The target was a polymerase nucleotidyl transferase domain-containing protein from Actinomycetes, possibly a single domain of it: MTGRRRDLPDGATTAARGIVAQAARSMMRRADDVAGEAAETATTRAARQIPQGFTERQWTRFARGARQTQRQAGLPDGDLVAHGSRVKGTARPDSDIDVALIVDDKTFFDLAERSLARAPDGTRLRKTMLRRINENGQLASFDLGTDFTHLRRELMDTHVPHKVQFSVLRRGGKFDNGPFLPLD

The starting design was a 64-residue minibinder: QEQDEYDDRQLFLSNQDQDEILDLIVKGGITDPYKIIAIMKERGVNMDPEFAAQYINVILAQVQ

A model of the two together, with the target as the first chain:
């Protein structure tokens, strides 16, 4: 099996600016990892990073779908990113492609309150949702119910060979730790 | 992190699975969570029945 070696005006949409900022952070973290390995195998992967199990064409199509959704507006302010095993370089052939929207506290807890309001008291659904919210800073895709249906369908319509997982992450929470690859 | 990530993976439905469930409800008109669970099982998606029924009831309430 194969293994594989990081400016917009302030008036731009917050989602677009957030994605650019997150791209820089993800590239810096990946460049730091690659710099440690690059003392061994030097590469410019940061400029053209592609998650494991994607061809360049597949990745371009996937990212284009996300950009089209952002251009149509309606997403909360935040960074739309790929993450998880395919970005880390640890994916199995059947691994999902993980996509997250990273949002500020107000947006995160507004969404969390809506999600919790739908989950009845005493259910395993509510208990696990509370744990993810409070401990992980995460709304898993099933926590969101029908929220983000348009984005989730757009991501699936990109003909990627992998199942898509979508979640919302609290900025600064447990899972806001990268590496991230922007969907631009 | 490790245990939480593990737990999420075991209970996690893909976007594709969730979209199929939504279509069974909206386009298929199916309102019995256990019929939906059985159909998803025939399609190769095994779900914990208690968790899945709770999730499906949330979707039913959202779409009326």
């Amino acid at each position: 099996m194969t293994g594989r070696r990081r400016d917009l005006p302030d008036g731009a949409t917050t989602a677009a600016r957030g994605i650019v900022a997150q791209a820089a952070r993800s590239m810096m973290r990946r460049a730091d990892d690659v710099a440690g390995e690059a003392a061994e195998t030097a590469t410019t992967r940061a400029a053209r990073q592609i998650p494991q199990g994607f061809t360049e064409r597949q990745w371009t199509r996937f990212a284009r779908g996300a950009r089209q959704t952002q251009r149509q507006a309606g997403l909360p302010d935040g960074d739309l990113v790929a993450h998880g095993s395919r970005v880390k370089g640890t994916a199995r052939p059947d691994s999902d492609i993980d996509v997250a929207l990273i949002v500020d506290d107000k947006t995160f807890f507004d969404l969390a309150e809506r999600s919790l309001a739908r989950a009845p008291d005493g259910t395993r659904l509510r208990k696990t949702m509370l744990r993810r919210i409070n401990e992980n800073g995460q709304l898993a895709s099933f926590d969101l119910g029908t929220d983000f249906t348009h984005l989730r369908r757009e991501l699936m319509d990109t003909h990627v060979p992998h199942k898509v997982q979508f979640s919302v992450l609290r900025r600064g929470g447990k899972f806001d730790n990268g590496p991230f690859l922007p969907l631009d | 992190q490790e245990q939480d990530e593990y737990d999420d993976r075991q209970l996690f439905l893909s976007n594709q699975d969730q979209d199929e469930i939504l279509d069974l409800i909206v386009k298929g008109g199916i309102t019995d969570p256990y019929k939906i669970i059985a159909i998803m099982k025939e399609r190769g998606v095994n779900m914990d029945p208690e968790f899945a029924a709770q999730y499906i009831n949330v979707i039913l309430a959202q779409v009326q």

The site was mostly helical. It combined the target's nonpolar L125, M129 and F142 with several threonines and many basic residues, including R118, R124, R131, R152, R153 and K163. All structures and binding changes described here were computational predictions, not experimental observations. Each design mutated the best binder so far, called the template.

With F51->M, in binder helix 3, predicted binding was reduced. The phenylalanine had rested against target L125 and F142, whereas methionine touched R124 and L125. The binder shifted, and its L13 lost a backbone hydrogen bond to target S141. An aromatic ring probably fitted this nonpolar patch better than a flexible chain, and F51 stayed.

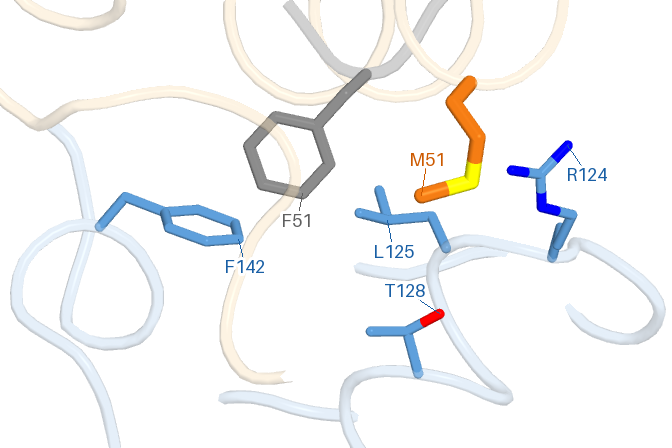
F51->M beside target R124, L125 and F142, with the old side chain gray, the new one orange and target residues blue. Dashes in these pictures mark polar contacts in a single prediction; the text counts only contacts that most of the models share.

Q18->Y, in helix 1, improved the modelled interface. Tyrosine gave up glutamine's hydrogen bond to target S141 but still packed against S141 and F142, and also reached T149. As the pose adjusted, binder N15 gained hydrogen bonds to target Q165 and the S141 backbone. Broader coverage by the ring plausibly outweighed the contacts lost nearby. This design became the template.

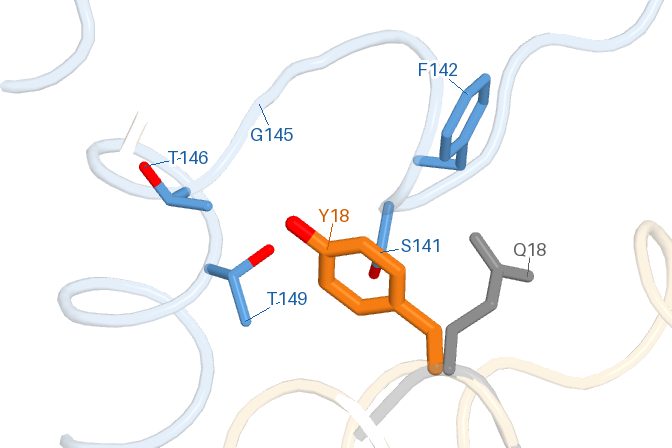
Q18->Y near target S141, F142 and T149, with the old binder laid onto the new pose.

Predicted binding was improved by Q16->Y in helix 1 together with D48->N in a loop. Y16 lay against target K163, which glutamine had only grazed. N48 remained against target R124 without aspartate's salt bridge. The added packing may have helped, but neither mutation was tested alone. Both were carried forward.

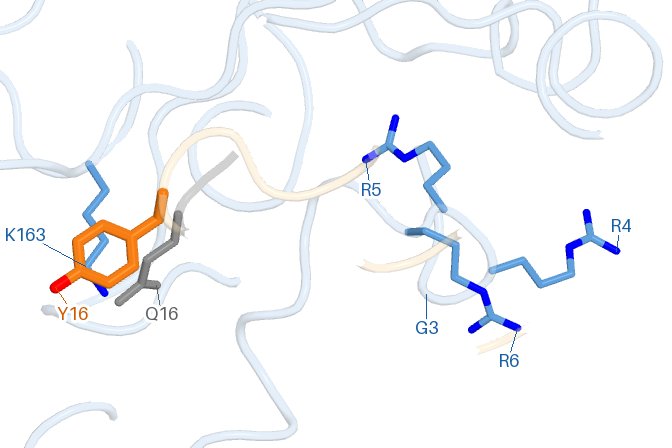
Q16->Y with target K163 and G3 to R6.

Q54->Y, in helix 3, made the modelled interface deteriorate sharply. Glutamine had packed against target T123 and L125 while hydrogen-bonding to the backbone of R124 and L125. The variant had no reliable pose and was dropped; a bulky ring presumably could not reproduce the amide's bonds.

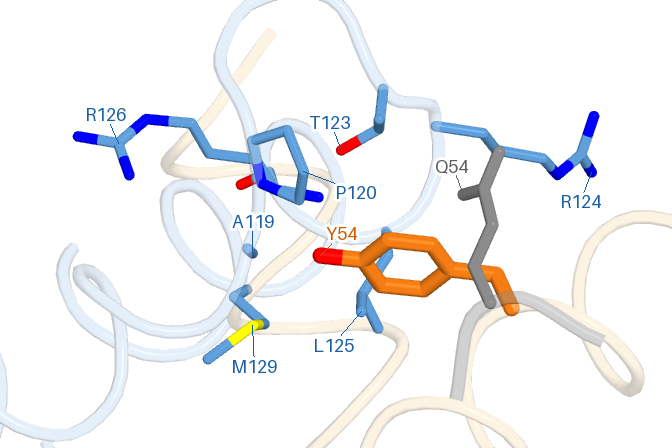
Q54->Y overlaid on the earlier pose, near target T123, R124 and L125.

Y6->H, early in helix 1, greatly reduced predicted binding. The tyrosine had merely brushed target R6, too little contact to explain why the variant could not be placed with confidence. The template stood.

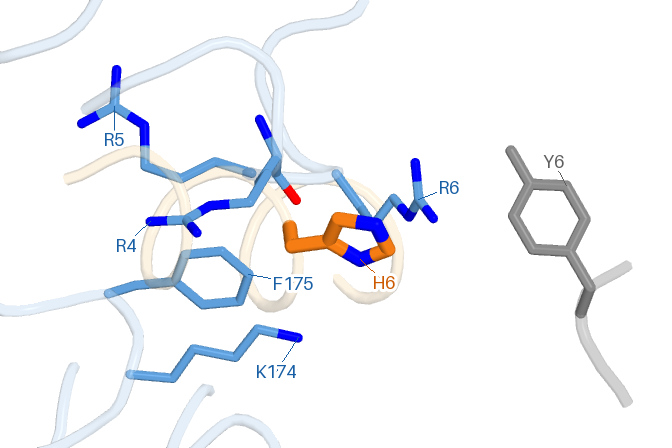
Y6->H overlaid on the earlier pose, near target R6, K174 and F175.

After K27->Q in helix 1, predicted binding was much reduced. Lysine had sat near target R153, so removing its positive charge might have relieved repulsion. Yet no dependable pose emerged, a result this contact did not explain, and K27 was retained.

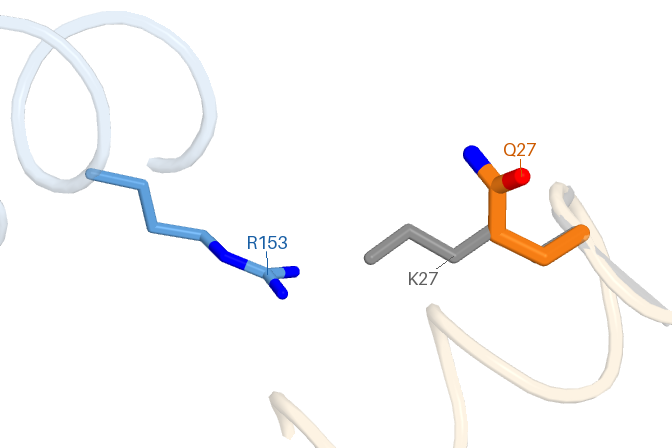
K27->Q overlaid on the earlier pose, beside target R153.

Combining L13->T in helix 1 with Q54->R made the modelled interface deteriorate severely. L13 had only skimmed target Q138 and Q165, whereas Q54 had bonded to the target backbone. The design gave no trustworthy pose and was set aside. Losing the glutamine again was a plausible cause, though the two effects could not be separated.

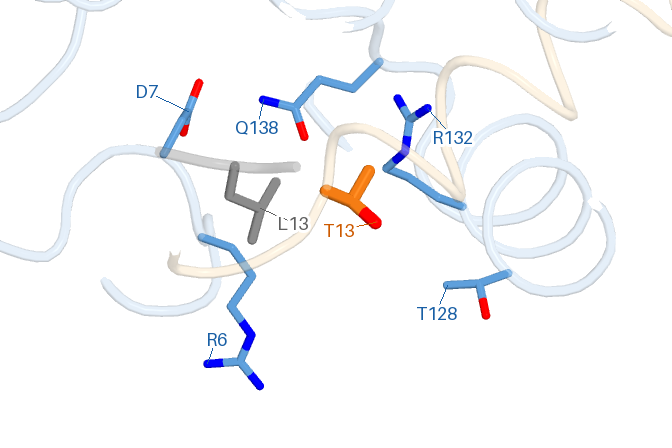
L13->T overlaid on the earlier pose, near target T128, R132 and Q138.

L13->M alone strongly reduced predicted binding. Faint contact with target Q138 and Q165 gave way to equally faint contact with F142, which hardly accounted for the loss. L13 stayed, and its sensitivity cautioned against blaming the previous result wholly on position 54.

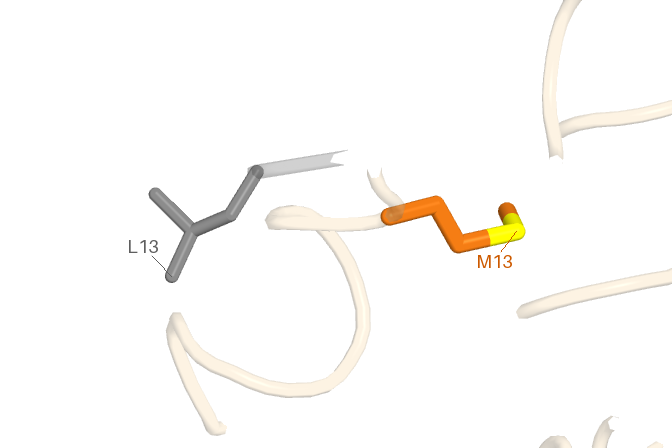
L13->M with the old binder laid onto the new pose and no target residue close enough to draw.

The modelled interface deteriorated markedly with Y18->E. Glutamate still touched target F142 and hydrogen-bonded to T149, but packing against S141 and T149 disappeared and the binder moved. Like the original glutamine, it lacked a broad ring, and its charge may have been costly beside a nonpolar residue. The template kept Y18.

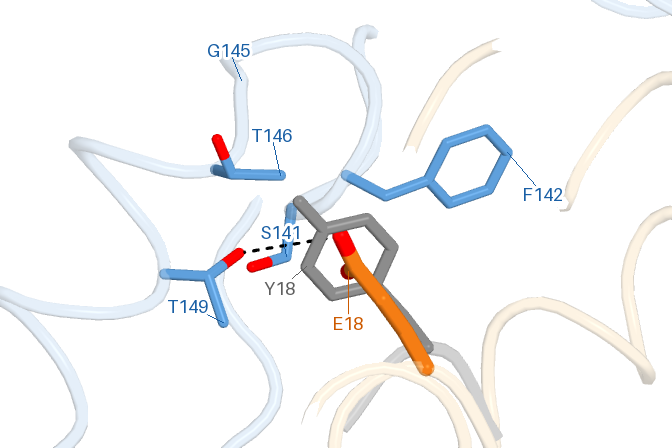
Y18->E with target S141, F142 and T149.

E5->Y, near the start of helix 1, left predicted binding greatly reduced. Glutamate had lain against target R131 and formed a salt bridge with it. The variant had no reliable placement and was discarded, its loss suggesting that this arginine favored an acidic partner over a neutral ring.

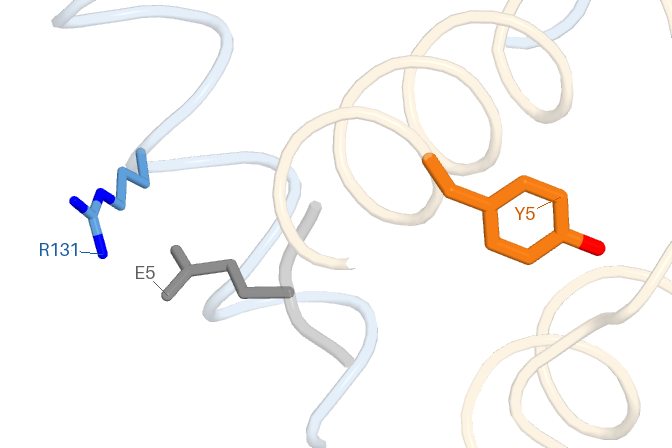
E5->Y overlaid on the earlier pose, beside target R131.

With Y55->I in helix 3, the modelled interface deteriorated substantially. Isoleucine preserved tyrosine's contact with target F142 and added L125, so the contacts gave no clear explanation. A flat ring may have suited F142, or the binder's own fold, better than a branched side chain. Y55 remained.

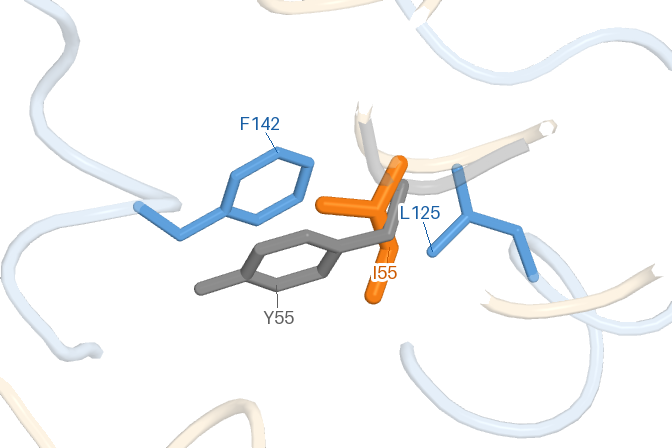
Y55->I with target L125 and F142.

Y6->H paired with the loop mutation M47->F sharply reduced predicted binding. Y6 had scarcely reached target R6, M47 had made no lasting target contact, and the variant's pose was uncertain. Y6->H had already caused a large loss alone, so little could be learned about M47->F. Neither was kept.

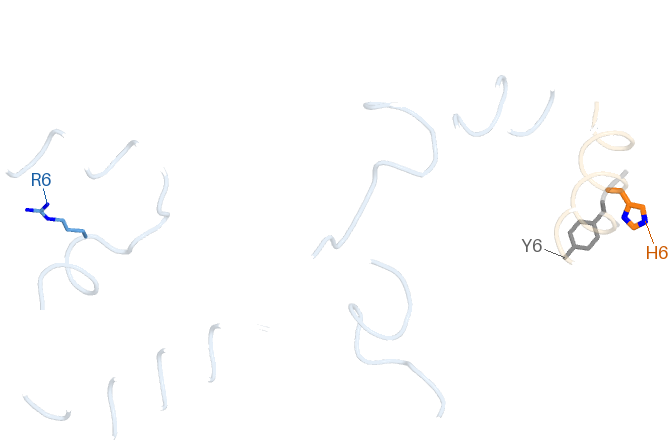
Y6->H beside target R6.

D17->N, in helix 1, improved predicted binding. Neither the template's aspartate nor the new asparagine held a steady target contact. However, the pose shifted, bringing binder E20 into a salt bridge with target K163 and binder V63 against target T146. The benefit seemed indirect, perhaps arising from one less charge on a very acidic helix. This design became the template.

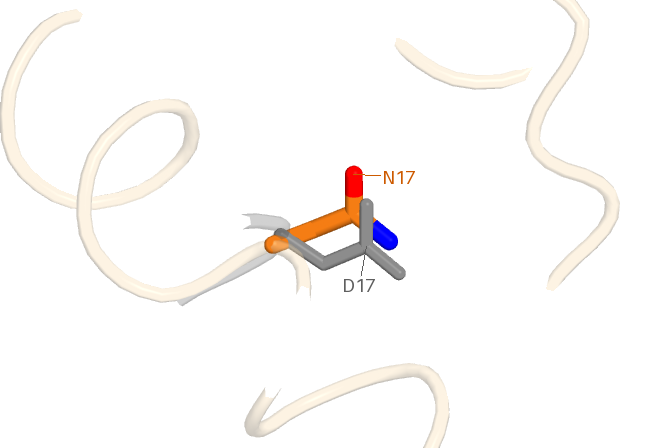
D17->N with the old binder laid onto the new pose and no target residue within drawing range.

The helix 1 pair L11->Q and Y18->I caused the modelled interface to deteriorate greatly. L11 had nestled against target T128, M129 and R132. Y18 had covered target S141, F142 and T149, by now also hydrogen-bonding to T149. No credible pose remained, and the pair was rejected. Either added polarity at 11 or loss of the ring at 18 could have been responsible.

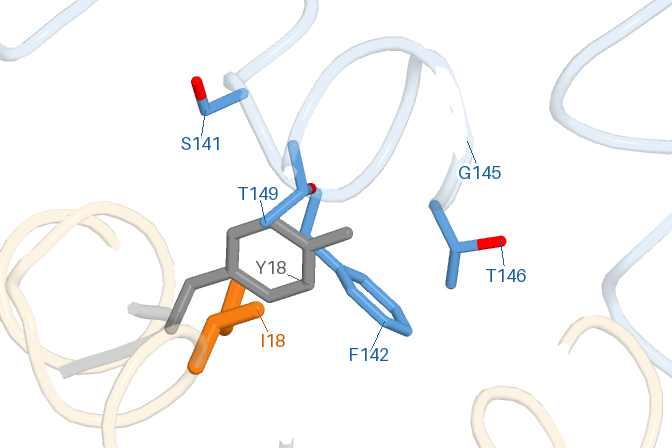
Y18->I overlaid on the earlier pose, near target S141, F142 and T149.

Predicted binding was severely reduced by F51->Y with I59->A, both in helix 3. F51 had contacted target R124, L125 and T128, and I59 had leaned on target F142. The design lacked a dependable pose and was not adopted. The new hydroxyl may have fitted poorly, or alanine may have left a gap.

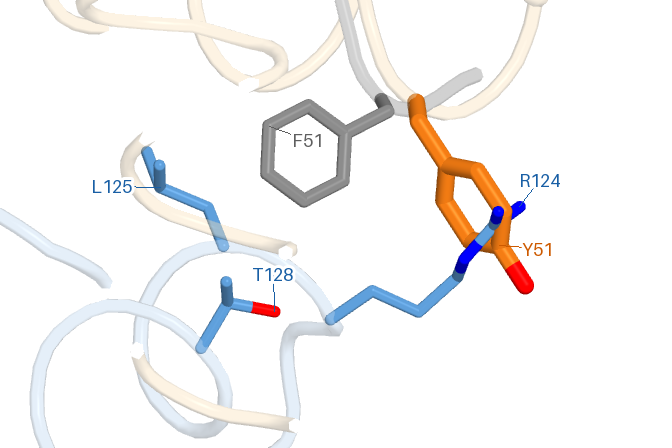
F51->Y overlaid on the earlier pose, near target R124, L125 and T128.

F51->A on its own made the modelled interface deteriorate steeply. The binder could not be placed reliably, and a methyl group was presumably too small to span target R124, L125 and T128 as the ring had. As with methionine, the comparison favored keeping F51.

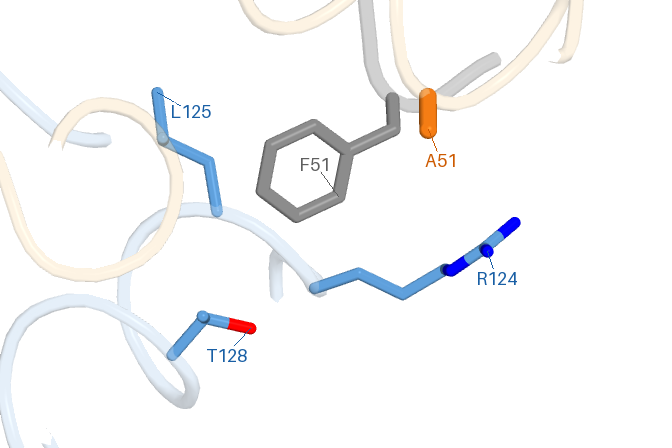
F51->A overlaid on the earlier pose, near target R124, L125 and T128.

The best design carried Q16->Y, D17->N, Q18->Y and D48->N. Its interface was modelled with confidence, and predicted binding was greatly improved over the start. Its sequence was: QEQDEYDDRQLFLSNYNYDEILDLIVKGGITDPYKIIAIMKERGVNMNPEFAAQYINVILAQVQ

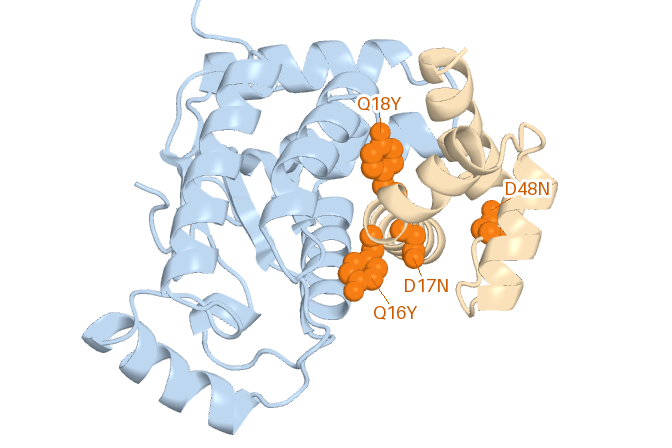
The final complex, with the target pale blue, the binder pale orange and side chains changed from the start as orange spheres.

Overall, the predictions favored a binder that covered the target's nonpolar patch from two helices. Aromatic Y18 and Y55 lay on target F142, and F51 on target L125, supported by aliphatic L11, V58 and I59. Binder Q54 supplied an amide for bonding to the target backbone. Around this center, acidic side chains met the target's basic ones: D4 and D8 with target R131, D7 and E50 with R124, D19 with R152, E20 with K163, and D23 with R153. Neutral asparagine was nevertheless preferred at 17. The predictions argued against removing the central rings, replacing Q54 or exchanging E5 for tyrosine, and against assuming that Y6, L13 or K27 could change freely because their contacts looked faint or unfavorable.